What shapes a nanobody's fit to a STAS domain protein

The target is a STAS domain-containing protein from Pseudomonadota, possibly a single domain of it.

Target sequence: MIYLDCSGVHFGSQLDEKHLFEWAMEISGVLRWEQDTLVVRTNLSQASLRDLLALFSRYQIPMAQLSQFRTSKNEDWFAAPKTYWYNRVFGKPAR

Starting nanobody, numbered straight along the chain: QVQLVESGGGLVQAGDSLRLSCAASGRLFRILWLGWFRQAPGKERERVASINTYNGATDYADSVKGRFTISRDNAKRTLYLQMNTLKPEDTAVYYCAAGGYRGRIYWGQGTQVTVSS

A model of the two together, with the target as the first chain:
Amino acid sequence: MIYLDCSGVHFGSQLDEKHLFEWAMEISGVLRWEQDTLVVRTNLSQASLRDLLALFSRYQIPMAQLSQFRTSKNEDWFAAPKTYWYNRVFGKPAR
Amino acid sequence: QVQLVESGGGLVQAGDSLRLSCAASGRLFRILWLGWFRQAPGKERERVASINTYNGATDYADSVKGRFTISRDNAKRTLYLQMNTLKPEDTAVYYCAAGGYRGRIYWGQGTQVTVSS
Repeated sequence: MIYLDCSGVHFGSQLDEKHLFEWAMEISGVLRWEQDTLVVRTNLSQASLRDLLALFSRYQIPMAQLSQFRTSKNEDWFAAPKTYWYNRVFGKPAR
Repeated sequence: QVQLVESGGGLVQAGDSLRLSCAASGRLFRILWLGWFRQAPGKERERVASINTYNGATDYADSVKGRFTISRDNAKRTLYLQMNTLKPEDTAVYYCAAGGYRGRIYWGQGTQVTVSS
């Protein structure tokens, strides 16, 4: 299992907070929340990883921890320098 | 409010099976996951199994994988734990749990499971 730290999120409203917690739980491979820690399966589908990237991006959750999902099988799309998440996940400039 | 009521605990022999039930009532807003925890004397409460109420994903502690099965009946608002091949080390108070936002956990009162060798 992978434990993702989602602490420090600023919520502008109650609905904003609701959306984070519920959206995360809809993602395939997400197991539960423990405090502000999201517990996720190690192996995620491409669709699930894209959803997680979008969630973290929109709520400004530190994305470097998502680099743990990199595998030889997903490298072509997940670690492609032109993706919107590349710098925030891998710390390298997008080309 | 969410209220959780466990049943099905008892005294059994090693190798036996038990099925725990948890009746959930009330309308508590946004239950994200349901689960079973246990606490043996002198030990910290530990997760046994959980189920994500949105995507159905299940998870198990390594010590119970292959022996225990979590399930639910959405129509009856009931959570189950099927415990097979029970061992003395499974002896504990078992708690039904429901997870809300920001780590809020609603607990049942617990049911004793005792496995004699």

All structures and outcomes here are computed, and none has been checked in the lab.

The first step is Y54->W/T58->S/Y101->F. The binder's Y54 (CDR2) and Y101 (CDR3) both hydrogen-bond to the target's E22, with Y54 also resting on M25 and E26, and Y101 on K18 and F21. The backbone of binder T58 bonds to target R41. The variant comes out far behind in the prediction, with no reliable pose. Losing both tyrosine hydroxyls may matter, but the edits cannot be separated.

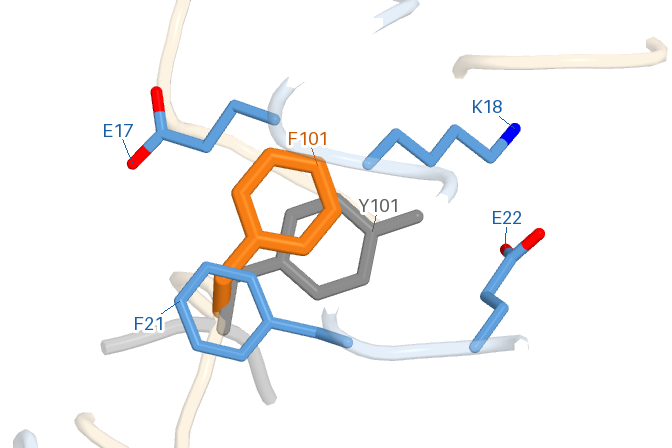
Y101->F near target K18, F21 and E22, with the old side chain gray, the new one orange and the target blue. Each close-up shows one of several predicted models, with close polar atoms joined by dashes; only those that persist from model to model count as bonds in the text.

Next comes S50->L/N55->T/Y101->V, again on the starting design. In CDR2, S50 grazes the target's R32 and N55 hydrogen-bonds to the target backbone at M25, I27 and V30, while Y101 lies on K18, F21 and E22. Predicted affinity is much lower, and the binding position is uncertain. Threonine may be too short to replace the asparagine amide, and valine offers less surface than tyrosine.

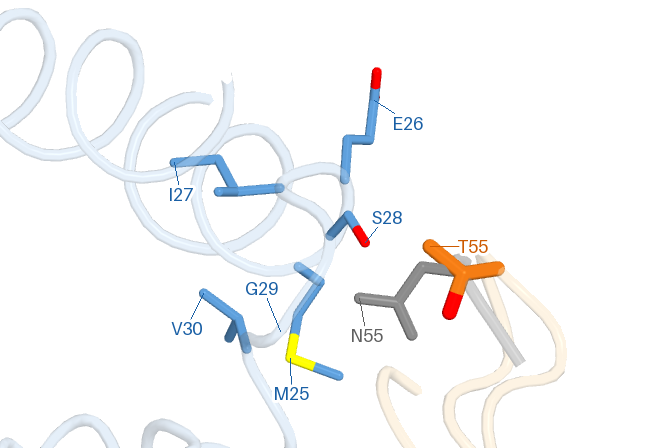
N55->T beside target M25, I27 and V30.

R30->Y/Y101->F pairs a CDR1 arginine that skims the target's E22 with the tyrosine that hydrogen-bonds to it. This one falls behind in the prediction. Phenylalanine cannot make that bond, though without a dependable pose the explanation is tentative.

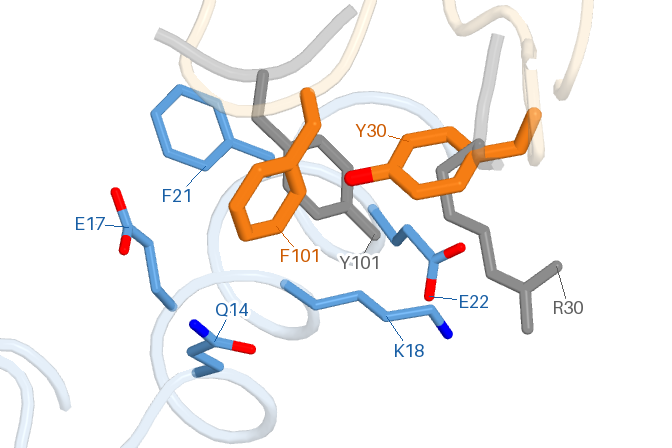
Y101->F and R30->Y with target K18, F21 and E22.

In F29->D/Y101->R, the CDR1 phenylalanine has no consistent target contact, and Y101 is still on the target's K18, F21 and E22. Predicted affinity is higher, and this becomes the parent sequence, the design that further edits build on. R101 keeps the packing on K18 and F21 without the hydrogen bond, and D29 just reaches E22. A positive charge may suit a helix carrying E17 and E22, but the contacts do not clearly explain the gain.

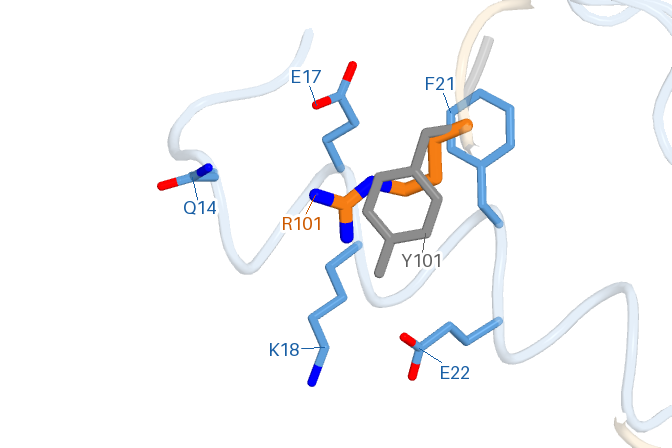
Y101->R among target E17, K18, F21 and E22.

L32->S/Y54->W/R101->G touches all three binding loops. L32, in CDR1, sits against the target's F21, M25 and W33, Y54 bonds to E22, and R101 covers K18 and F21. The prediction puts it far behind the parent sequence. S32 retains only M25, W54 packs without the hydrogen bond, G101 makes glancing contacts, and the binder's R102 loses its packing on E17. Stripping side chains from around F21 is a likely cost.

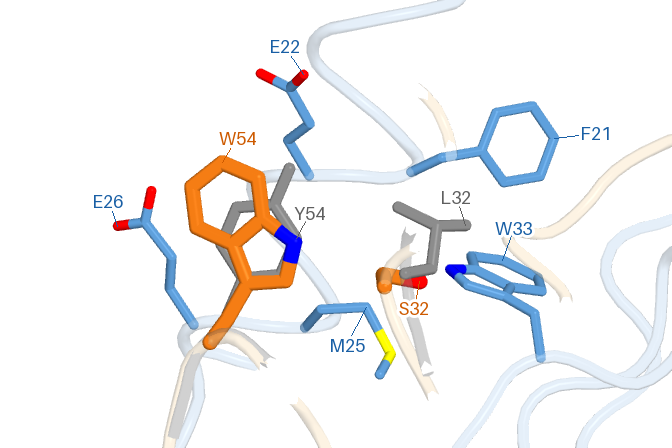
Y54->W and L32->S against target F21, E22, M25 and W33.

L32->I/N55->Y changes the leucine on the target's hydrophobic F21, M25 and W33 patch and the asparagine that holds its backbone. Predicted affinity drops sharply, and no convincing complex forms. Isoleucine branches closer to the main chain, and a tyrosine ring is unlikely to reproduce the amide's bonds, so either could contribute.

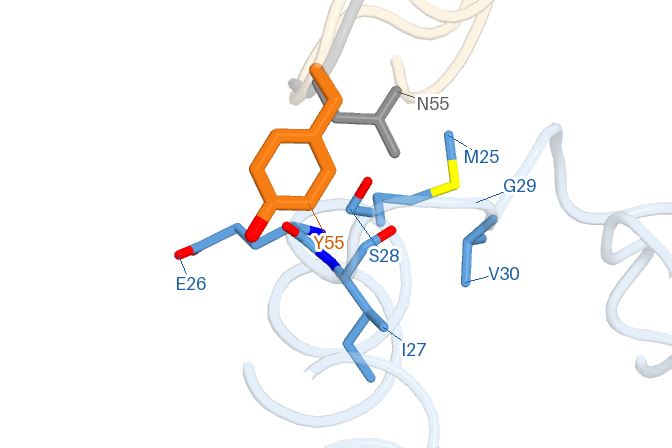
N55->Y laid onto the parent's pose near target M25, I27 and V30.

The next step is N52->Q/R102->G/G103->F. N52, in CDR2, bonds to the target backbone at M25 and V30. In CDR3, R102 packs on F21 and forms salt bridges with E17 and D36, and G103 brushes Q35. The variant lands far behind in the prediction and has no trustworthy pose. Glycine cannot supply the salt bridges, and the longer glutamine may overshoot its backbone partners.

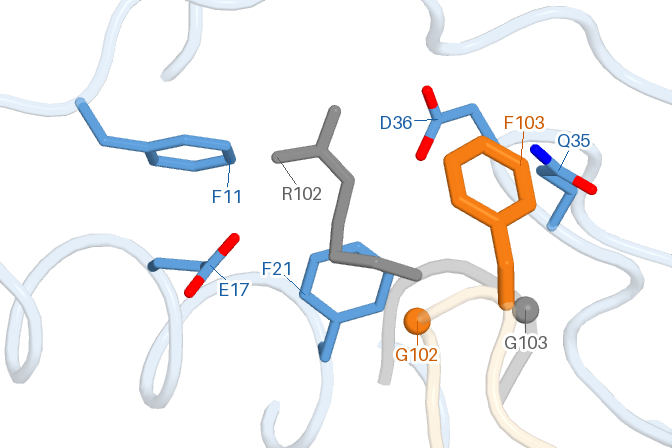
G103->F and R102->G placed on the parent's pose, with target E17, F21, Q35 and D36.

Y54->F/R101->P replaces the tyrosine bonded to the target's E22 and the arginine lying across K18 and F21. Predicted affinity is lower. F54 still packs on E22, M25 and E26 but has no hydroxyl to donate, and P101 touches only F21. Both losses are plausible causes, and proline may also constrain the loop.

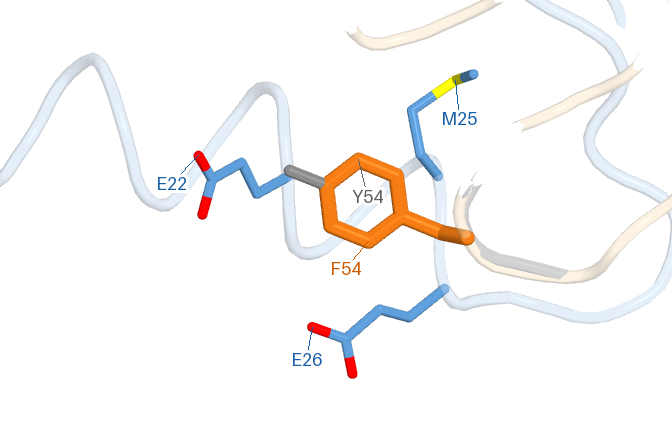
Y54->F over target E22, M25 and E26.

With L32->R/A57->Q, the residues replaced are the leucine on the target's F21, M25 and W33 and a CDR2 alanine in light contact with V30, L31 and R41. It comes out well behind in the prediction, a large loss, and cannot be placed with confidence. A charge probably suits that hydrophobic patch poorly, and glutamine may be short of room.

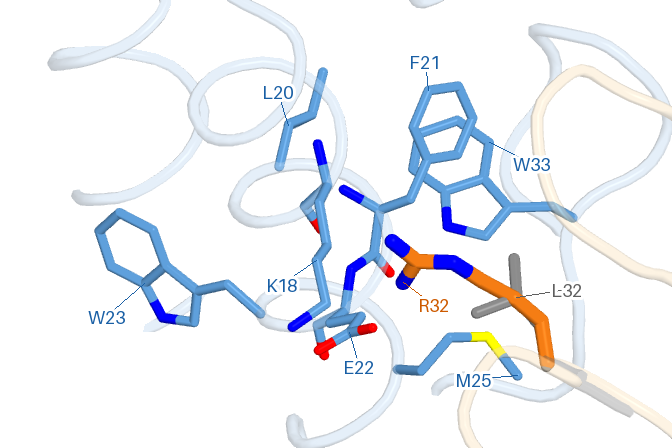
L32->R overlaid on the parent's pose beside target F21, M25 and W33.

L32->F/D59->N edits the same leucine along with a CDR2 aspartate that packs on the target's M1 and L31 and forms a salt bridge with its R32. Predicted affinity is far lower, with no settled pose. Asparagine keeps the shape of aspartate but drops the charge, which may be costly because the binder's framework R47 also sits close to that target arginine. The phenylalanine's share is unknown.

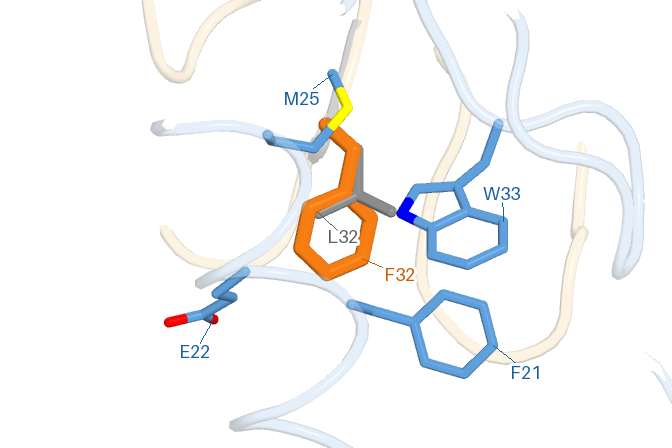
L32->F shown on the parent's pose with target F21, M25 and W33.

L32->I/R102->S alters two binder residues that pack on the target's F21, the arginine also pairing with E17 and D36. In the prediction it trails by a wide margin, and its position is unresolved. Serine has neither the reach nor the charge for those acids. Isoleucine has now appeared in two large losses, though never alone.

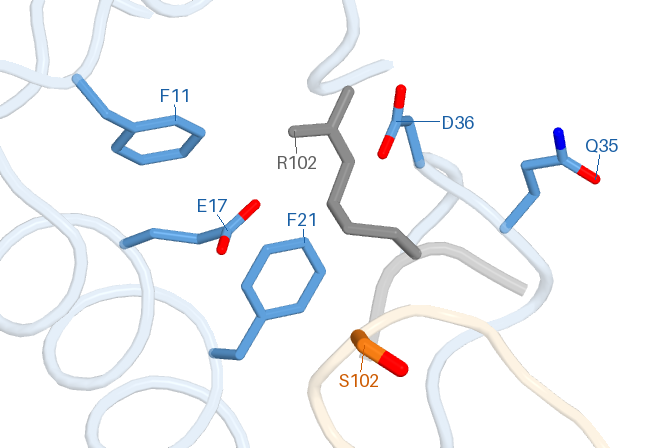
R102->S set on the parent's pose near target E17, F21 and D36.

L32->A/R101->L takes on the leucine at the target's F21, M25 and W33 and the arginine at K18 and F21. The variant comes out behind in the prediction. A32 only grazes M25, while L101 packs on F21 and E22. The binder's W33 also loses its hydrogen bond to the backbone of the target's W33, and R102 no longer packs on E17, suggesting that these positions help seat their neighbors.

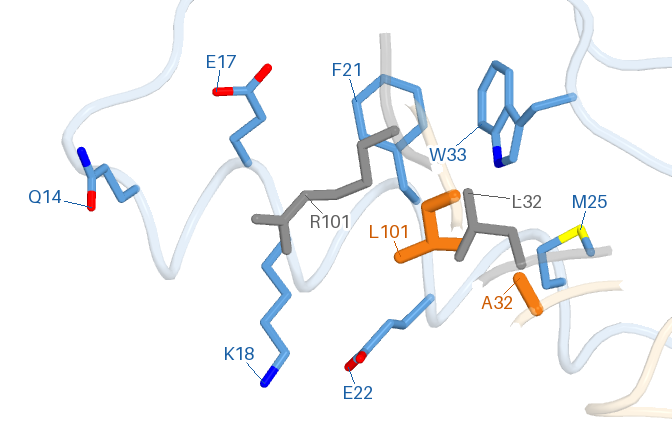
R101->L and L32->A with target F21, E22, M25 and W33.

Y54->R/N55->L/D59->Y stays within CDR2, where the old residues bond to the target's E22, its backbone around I27, and its R32, respectively. Predicted affinity falls steeply, and no credible pose emerges. Arginine could in principle pair with E22, but leucine has no polar group for the backbone and tyrosine no charge for R32.

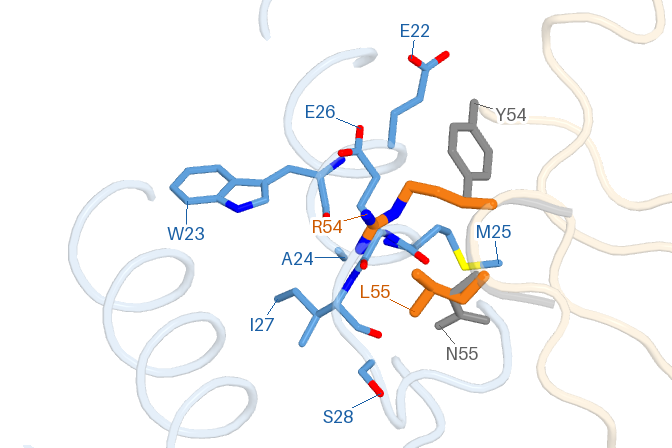
Y54->R and N55->L superimposed on the parent's pose, with target E22, M25, E26 and I27.

D29->G/R101->Y removes an aspartate at the fringe of the target's E22 and restores tyrosine where arginine covers K18 and F21. Predicted affinity is lower. Y101 regains its hydrogen bond to E22, G29 makes no lasting contact, and the binder's R30 now sits near the target's K18, positive against positive. That repulsion may contribute, and the recovered bond is evidently not enough to make up the difference.

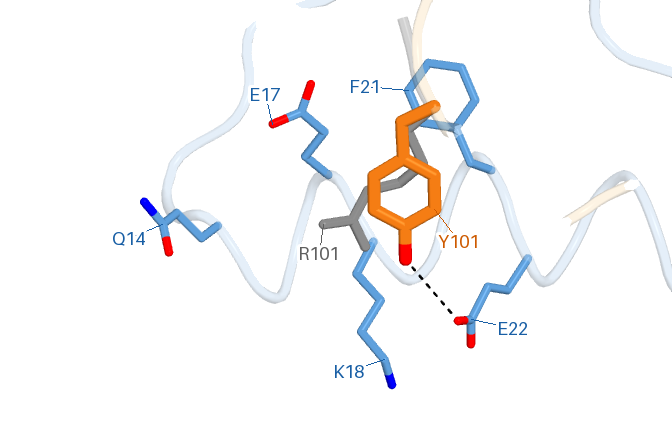
R101->Y beside target K18, F21 and E22.

L32->Y/T58->S exchanges the leucine on the target's F21, M25 and W33 and the threonine whose backbone bonds to R41. The prediction is about level, so the parent sequence stays. Y32 packs on F21, E22 and M25, and S58 keeps the bond, which needs no particular side chain. The binder's R30 gains packing on K18, and its R47 stops packing on the target's R32. Position 32 can apparently hold a ring, so bulk alone seems unlikely to explain the earlier losses there.

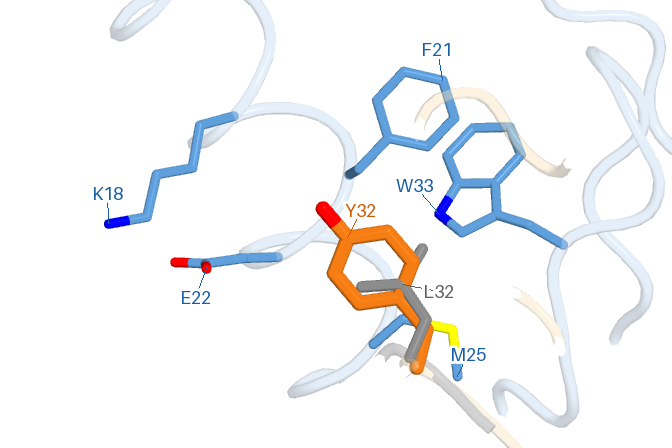
L32->Y against target F21, E22, M25 and W33.

In N55->V/R101->Y, the asparagine starts out bonded to the target backbone at M25, I27 and V30, and the arginine rests on K18 and F21. The pair comes out behind in the prediction. V55 merely packs on E26, while Y101 again bonds to E22. The missing backbone bonds are a likely cost, although the return to tyrosine may share in it.

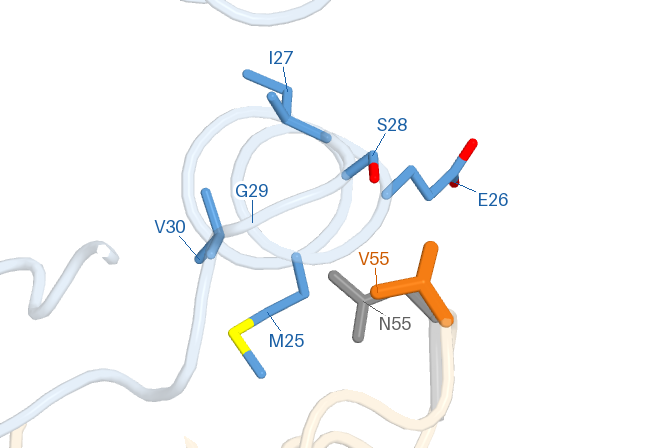
N55->V near target M25, E26, I27 and V30.

N55->T/D59->A/R102->A replaces the asparagine on the target backbone, the aspartate paired with the target's R32, and the arginine paired with its E17 and D36. Predicted affinity is much lower, and the placement is unreliable. Removing polar anchors across the site probably leaves too little to orient the nanobody.

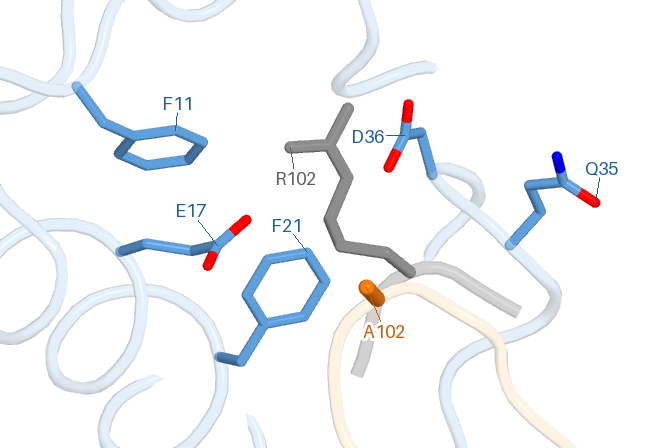
R102->A mapped onto the parent's pose with target E17, F21 and D36.

R30->G/G100->A/I105->T changes one CDR1 and two CDR3 residues, none in steady contact with the target in the parent sequence. The variant comes out ahead in the prediction and becomes the new parent. G30 only skims E22, and A100 and T105 stay clear of the target. Their neighbors gain, however: L32 now packs on E22, R102 packs on D36, and R101 reaches E17 with a salt bridge. The loops may settle better, perhaps helped by removing a positive charge near K18, but no single edit can be credited.

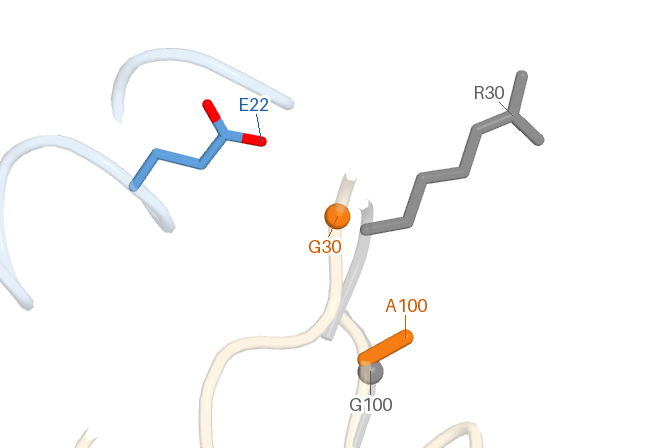
R30->G and G100->A with target E22.

R101->S/R102->F replaces the neighboring arginines, which both pack on the target's F21 and form salt bridges with E17, R102 also pairing with D36. Predicted affinity is far lower. S101 touches only F21 and F102 only E17, and new packing of the binder's W33 on M25 does not compensate. The lost salt bridges are the likeliest reason.

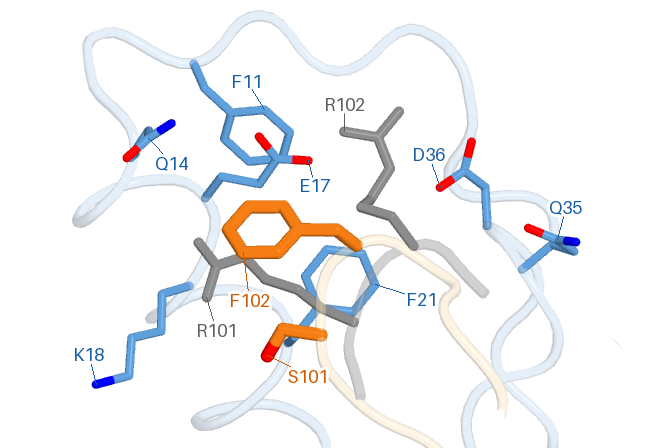
R102->F and R101->S among target E17, K18, F21 and D36.

The best design overall carries F29->D/R30->G/G100->A/Y101->R/I105->T. It comes out far ahead of the start in the prediction, with moderate confidence in the modelled interface.

Final sequence: QVQLVESGGGLVQAGDSLRLSCAASGRLDGILWLGWFRQAPGKERERVASINTYNGATDYADSVKGRFTISRDNAKRTLYLQMNTLKPEDTAVYYCAAGARRGRTYWGQGTQVTVSS

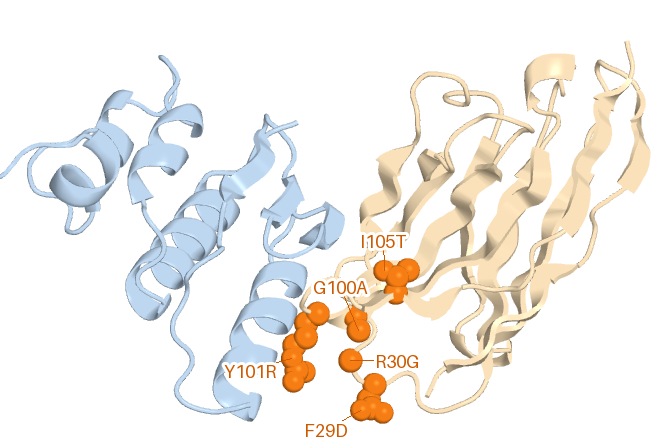
The whole final complex, with the target pale blue, the binder pale orange and the side chains that differ from the start as orange spheres.

Because every step combined edits, the lessons for single positions are inferences. At the target's E17 and D36, the predictions favor long, positive side chains: arginines at binder positions 101 and 102, which also pack on F21. The hydrophobic patch around target F21 and M25 favors leucine at binder position 32, with tyrosine tolerated. Beside it, the binder's W33 packs on the target's R32 and bonds to the backbone of the target's W33.

In CDR2, the predictions favor asparagines at 52 and 55 for the target's exposed backbone from M25 to V30, tyrosine at 54 to both pack and bond to E22, and aspartate at 59 opposite the target's R32. Position 58 works through its backbone and accepts threonine or serine.

The things to avoid are very small or charged side chains at binder position 32, and probably isoleucine too, along with losing the CDR2 amides, the Y54 hydroxyl or the charges at 59 and 102. Positions at the edge of the interface are worth varying, since both predicted gains include edits to residues with no steady target contact.